# Designing a minibinder against a DUF4164 family protein

The target was a DUF4164 family protein from a Rhodospirillaceae bacterium.

Target sequence: MSRLVEARERLEAAVDRLDQVLTHRLESAGNDPEKDELAVELEAARAECEHLRSESRQIAARLGTTIKRLEDILATDK

Starting binder sequence: PNLAEQFDQVEVLLKRIKKTKKSPKTAEYVKDLEEEGKDLYKEYSELAKRAESLEKKIEKAEKKKKKKKKKKKK

Structure prediction before any mutation:
Amino acid sequence: MSRLVEARERLEAAVDRLDQVLTHRLESAGNDPEKDELAVELEAARAECEHLRSESRQIAARLGTTIKRLEDILATDK
Amino acid sequence: PNLAEQFDQVEVLLKRIKKTKKSPKTAEYVKDLEEEGKDLYKEYSELAKRAESLEKKIEKAEKKKKKKKKKKKK
Repeated sequence: MSRLVEARERLEAAVDRLDQVLTHRLESAGNDPEKDELAVELEAARAECEHLRSESRQIAARLGTTIKRLEDILATDK
Repeated sequence: PNLAEQFDQVEVLLKRIKKTKKSPKTAEYVKDLEEEGKDLYKEYSELAKRAESLEKKIEKAEKKKKKKKKKKKK
């Protein structure tokens, strides 16, 4: 129980913090982000954050389906 | 609902189902659903580790940028 809550909170918090840091870094690069190799690396990190969010949503969808199936079993058993 | 509540709900539902009579076919189906829940928990834990690792990579990249700026200043 508590470990599931902690894992979810860590993922969401980490992604939110990374998104904020990357946004500020890219805005600071101004009009010429191509000159800064670090900005390129941070942009790649932002893309990975979006992948993590997408995978999290896929897990949520699968979990919701599992919950519905369990609820259906209980409803039938009544 | 958030994922933490969903995982808690799976465990509650499984505990309730295990206390009731089930046909052998339904019992097998419940076991499959329980395994799916365990797999999902493992997958979610892996994502959390990847996010933490990515955060550390960004911190290292920030340190590299500070080193380059310090070399320019006296």

Every structure described here, and every gain, loss or tie, was a computational estimate rather than a measurement.

## Round 1

Mutating the binder's alanine 4 to threonine, tyrosine 44 to alanine and glutamate 55 to aspartate had a roughly neutral predicted effect, so the starting sequence remained the working design. Ala44 lost the tyrosine's packing against target Ala7 and Ile59 and its hydrogen bond to the Arg8 backbone. The shorter Asp55 lost a salt bridge to target Arg17. New contacts, including Thr4 against target Val5 and Arg8, may have compensated.

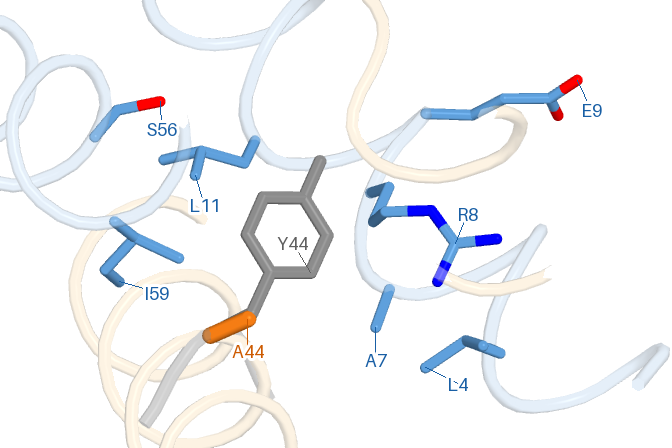
Tyrosine 44 (gray) to alanine (orange), with target residues including Ala7, Arg8 and Ile59 in blue. Dashes in these pictures mark polar contacts in a single prediction; some don't hold up in repeat predictions, and the text doesn't count them.

## Round 2

With alanine 4 to tryptophan, valine 30 to isoleucine and glutamate 36 to glutamine, the binder ranked worse. Trp4 rested against target Val5, and Ile30 kept the contact with target Ile73. Uncharged Gln36 could not maintain the salt bridge to target Arg62, a plausible source of the decline.

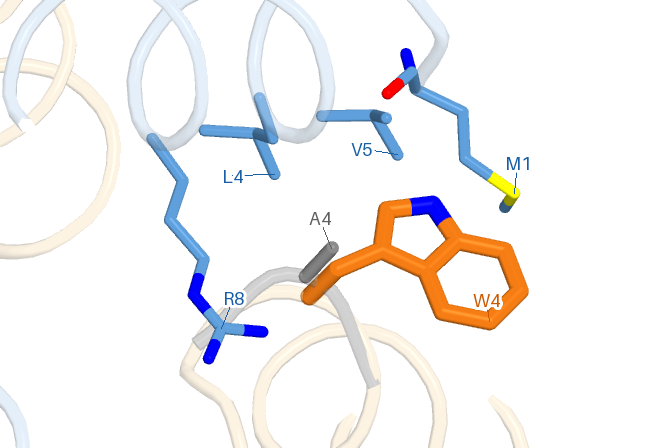
Alanine 4 to tryptophan, near target Leu4, Val5 and Arg8.

## Round 3

The predicted effect of leucine 33 to valine, glutamate 43 to threonine and glutamate 55 to arginine was strongly negative. Val33 no longer reached target Arg69, and Thr43 lost a salt bridge to target Arg62. Arg55 put a positive charge beside target Arg17, probably turning attraction into repulsion.

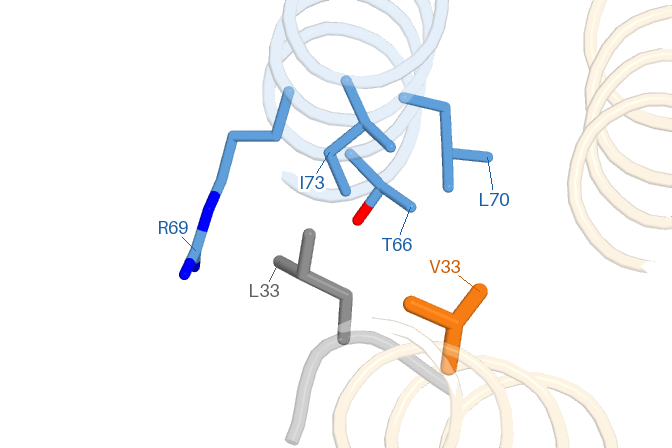
Leucine 33 to valine, with target Thr66, Arg69 and Leu70.

## Round 4

A variant combining alanine 4 to leucine, leucine 47 to histidine and isoleucine 58 to tyrosine ranked worse. Binder Leu4 met target Arg8, while His47 hydrogen-bonded to target Glu55 but left Ser56 and Ile59. Tyr58 added contacts, yet neighboring Leu54 lost target Ala45 and Cys49. The rings may have disrupted the close fit between helices.

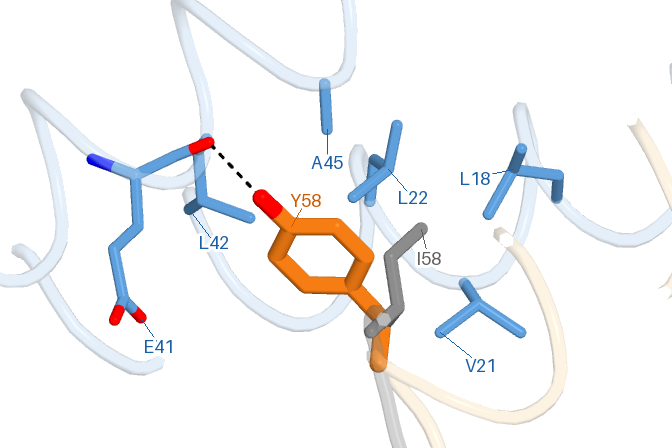
Isoleucine 58 to tyrosine, among target Leu18, Glu41, Leu42 and Ala45.

## Round 5

Phenylalanine 7 to glutamate, isoleucine 58 to phenylalanine and glutamate 62 to proline together had a negative predicted effect. Glu7 formed hydrogen bonds near the target's N-terminus but gave up hydrophobic contact with its Leu63. Phe58 reached more target residues while leaving Leu18. Pro62 made no stable contact and, lacking a backbone amide hydrogen, may have strained the binder's second helix.

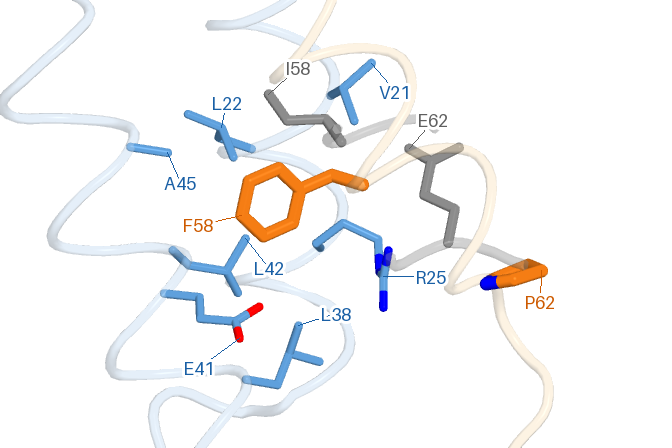
Isoleucine 58 to phenylalanine and glutamate 62 to proline, with target Val21, Leu22, Arg25 and Leu38.

## Round 6

Changing alanine 4 to glutamate, threonine 20 to glutamine and glutamate 55 to alanine gave a binder that ranked better and became the working design. Glu4 packed against target Ser2, while loop residue Gln20 lost the hydrogen bond to target Asp77. Ala55 traded the salt bridge with target Arg17 for packing against Arg10 and Leu11, so a small side chain may have let the helices settle together. Binder Lys68 also gained a salt bridge to target Glu34.

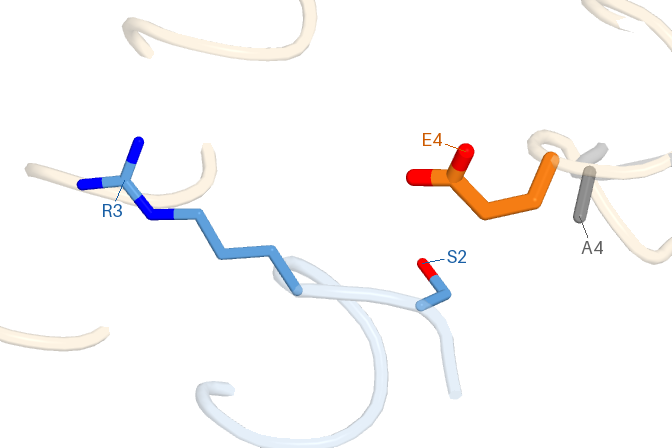
Alanine 4 to glutamate near target Ser2 and Arg3, with the old binder overlaid on the new pose.

## Round 7

The predicted effect was positive for tyrosine 41 to lysine, glutamate 43 to serine and lysine 56 to glutamate, and all were carried forward. Binder positions 41 and 56 had little contact before or after. Ser43 stayed against target Ile59 without the salt bridge to Arg62, and binder Val10 gained target Leu70. These contacts did not readily explain the improvement.

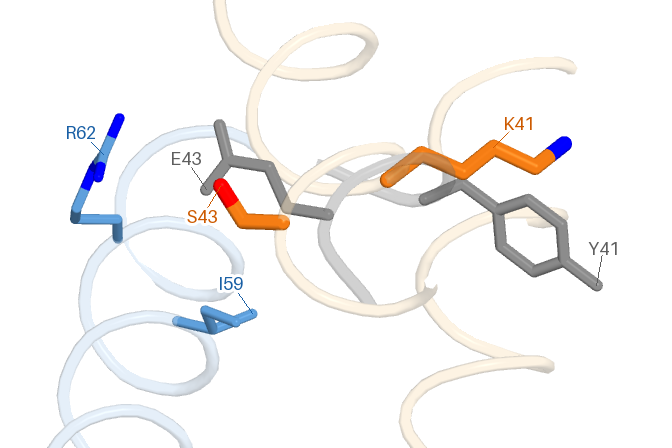
Glutamate 43 to serine and tyrosine 41 to lysine, with target Ile59 and Arg62.

## Round 8

The binder ranked worse after mutating leucine 3 to isoleucine, tyrosine 29 to glutamate and glutamate 62 to alanine. Ile3 moved from target Ala60 to Ile59 and Leu63. Glu29 set a charge against the target's hydrophobic Ile73, possibly a poor match. Ala62 still touched target Arg17 and Leu18, but lost the salt bridge that Glu62 had by then formed with Arg17.

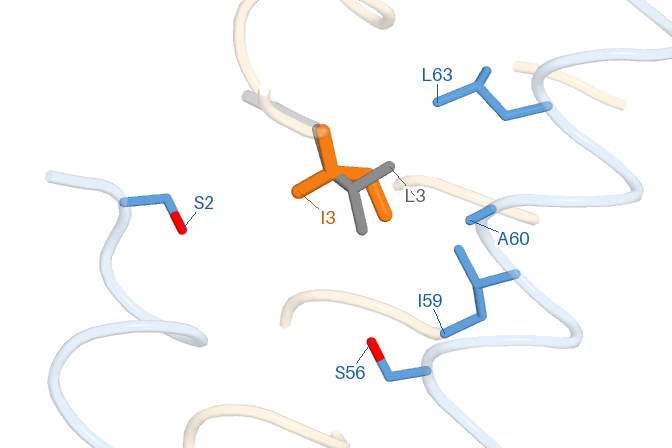
Leucine 3 to isoleucine, beside target Ile59, Ala60 and Leu63.

## Round 9

Leucine 33 to glutamine, leucine 40 to glutamine and alanine 55 to proline had a large negative predicted effect. The leucines had covered a target stretch from Ile59 to Leu70, which the polar glutamines only grazed. Pro55 lost the packing against target Arg10 and Leu11. Both reduced hydrophobic burial and helix strain could have contributed.

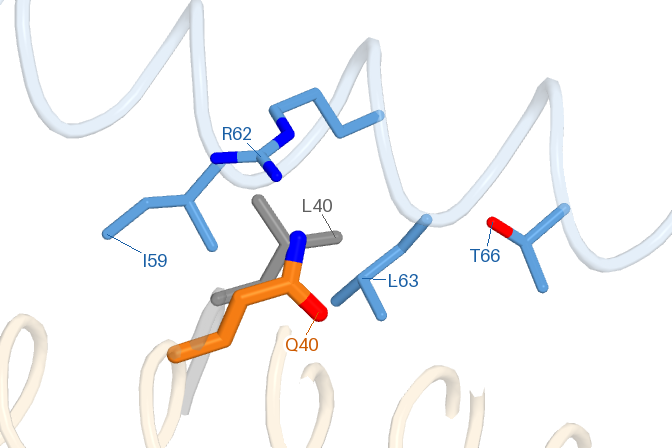
Leucine 40 to glutamine, facing target Ile59, Arg62 and Leu63.

## Round 10

Mutating lysine 22 to histidine, alanine 51 to valine and alanine 55 to glutamate produced a variant that ranked worse. His22 exchanged hydrogen bonds to the target backbone for one to Asp77. Val51 moved from target Ala7 and Leu52 to Arg10 and Leu11, and Glu55 paired with that arginine. The binder shifted, perhaps because larger side chains fitted poorly where the alanines had sat.

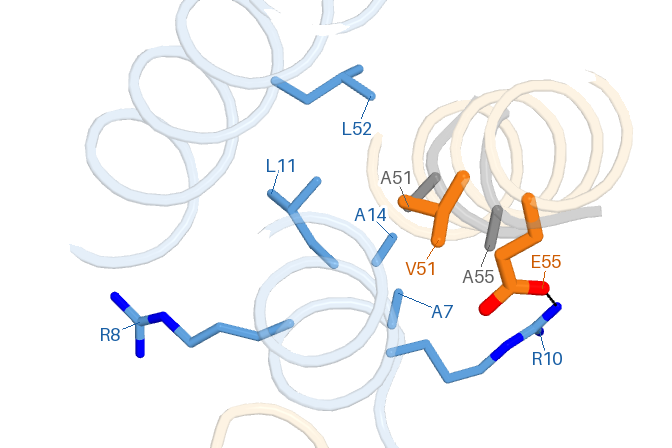
Alanine 51 to valine and alanine 55 to glutamate, with target Ala7, Arg10, Leu11 and Leu52.

## Round 11

For threonine 26 to glutamate, glutamate 52 to tryptophan and glutamate 59 to glutamine, the predicted effect was negative. Glu26 made no lasting contact. Trp52 lay against target Glu6, Ala7 and Arg10, and Gln59 hydrogen-bonded to Arg10. These contacts apparently did not repay the lost salt bridges to target Arg3 and Arg10.

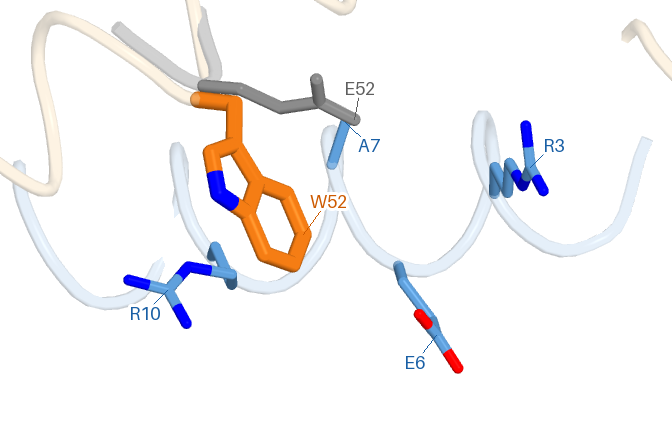
Glutamate 52 to tryptophan, near target Arg3, Glu6, Ala7 and Arg10.

## Round 12

With glutamate 4 to glutamine, glutamine 6 to isoleucine and tyrosine 44 to leucine, the design ranked far worse. Binder Glu4 and Tyr44 had hydrogen-bonded to the target's N-terminal backbone, and Gln6 had touched target Leu63 and Ile67. The variant could not be placed reliably, leaving the cause unclear, especially as the tyrosine's removal was tolerated in round 1.

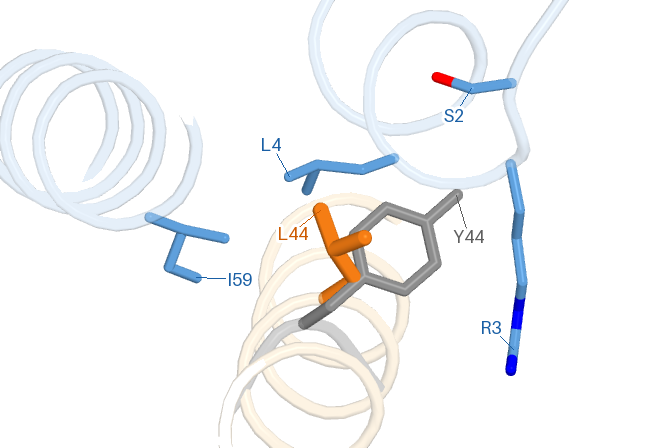
Tyrosine 44 to leucine near target Arg3 and Leu4, with the variant overlaid on the earlier design's pose.

## Round 13

Phenylalanine 7 to leucine, lysine 22 to arginine and glutamate 62 to valine had a positive predicted effect and entered the working design. Leu7 kept the contact with target Leu63, which binder Leu3 now joined. Val62 lay against target Arg17 and Leu18 without a salt bridge, and Arg22 lost the lysine's hydrogen bonds to the target backbone. A better hydrophobic fit may have outweighed the polar losses, though some packing elsewhere also disappeared.

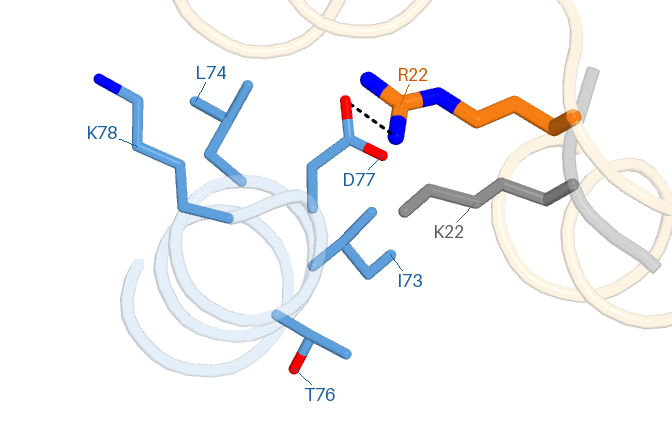
Lysine 22 to arginine, with target Ile73, Leu74 and Thr76.

## Round 14

The ranking stayed about level with glutamine 9 to isoleucine, leucine 54 to threonine and isoleucine 58 to valine, which were not retained. Ile9 kept target Ile67 but lost a hydrogen bond to Glu71. Thr54 and Val58 preserved their predecessors' contacts, including target Leu11 and Leu18 respectively, suggesting that somewhat smaller side chains sufficed here.

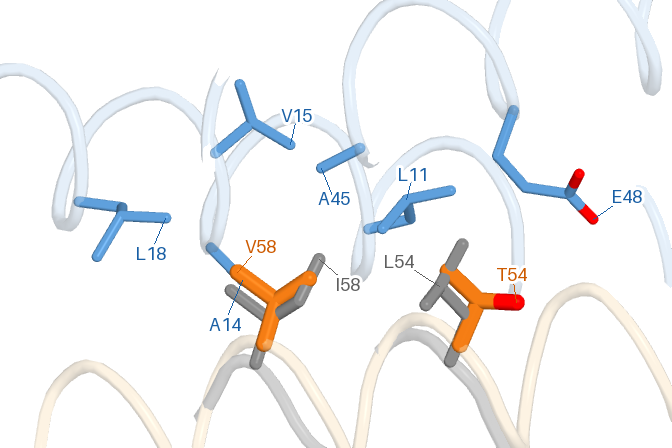
Isoleucine 58 to valine and leucine 54 to threonine, with target Leu11, Val15, Leu18 and Glu48.

## Round 15

Arginine 22 to aspartate, arginine 50 to lysine and alanine 61 to isoleucine were together about neutral in the predictions, leaving the working design unchanged. Asp22 had no consistent target partner. Lys50 kept the salt bridge to target Glu55 but not Glu48, a loss possibly offset by Ile61 packing against target Glu41.

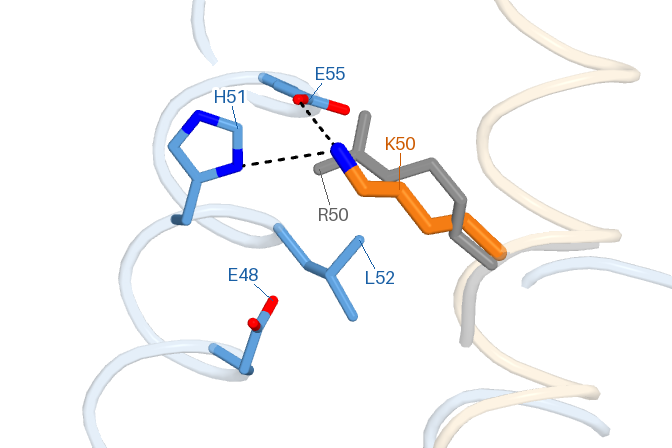
Arginine 50 to lysine, beside target Glu48, Leu52 and Glu55.

## Round 16

A binder carrying isoleucine 17 to alanine, glutamate 36 to isoleucine and valine 62 to alanine ranked far worse. Ala17 kept target Leu74 but lost Leu70 and Ile73, Ile36 forfeited the salt bridge to target Arg62, and Ala62 left target Arg17 and Leu18 for Arg25. The binder changed position, perhaps because several anchors weakened at once.

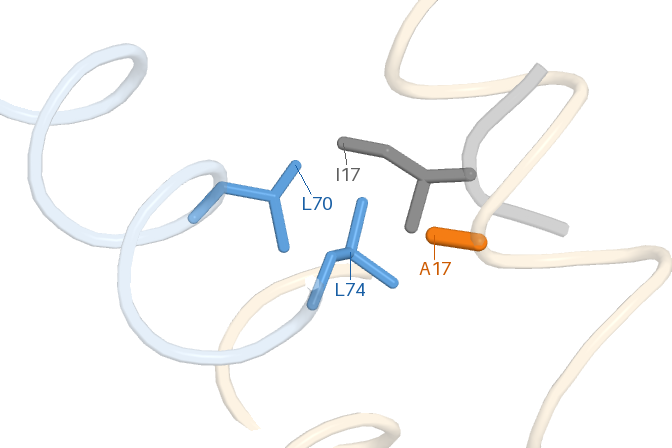
Isoleucine 17 to alanine near target Leu70 and Leu74, with the old binder overlaid on the new pose.

## What the predictions favored

The best design came from round 13 and also carried the mutations from rounds 6 and 7. It ranked far better than the start and had a confidently predicted interface.

Final binder sequence: PNLEEQLDQVEVLLKRIKKQKRSPKTAEYVKDLEEEGKDLKKSYSELAKRAESLAEKIEKAVKKKKKKKKKKKK

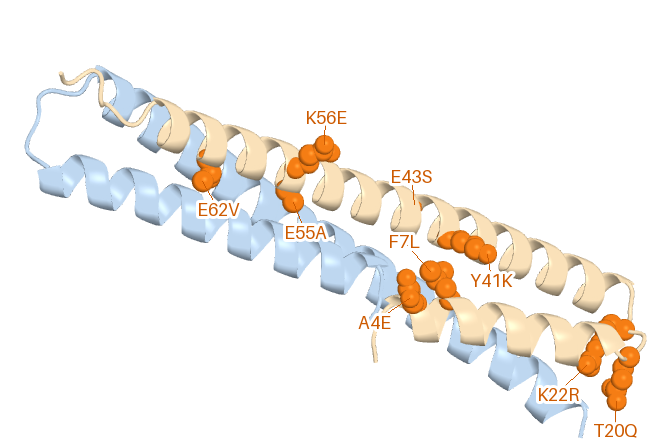
The final complex, with the target pale blue, the binder pale orange and side chains that differ from the start as orange spheres.

Because mutations came in groups, preferences at individual positions remained inferences. The predictions favored a hydrophobic binder face of Leu3, Leu7, Val10, Leu13, Ile17, Leu33 and Leu40, covering the target from Ile59 to Leu74. Along the binder's second helix, they favored leucine at 47, small alanines at 51 and 55, isoleucine or valine at 58, and valine at 62.

Complementary charges bordered this packing: binder Glu36, Glu52 and Glu59 met target Arg62, Arg3 and Arg10 respectively, and a positive residue at binder position 50 met target Glu55. The salt bridges from binder positions 43, 55 and 62 appeared dispensable.

The predictions argued against shortening the binder's side chains at 17 and 33, polar residues at 33 and 40, aromatic rings at 58, a positive charge at 55, and proline within the second helix.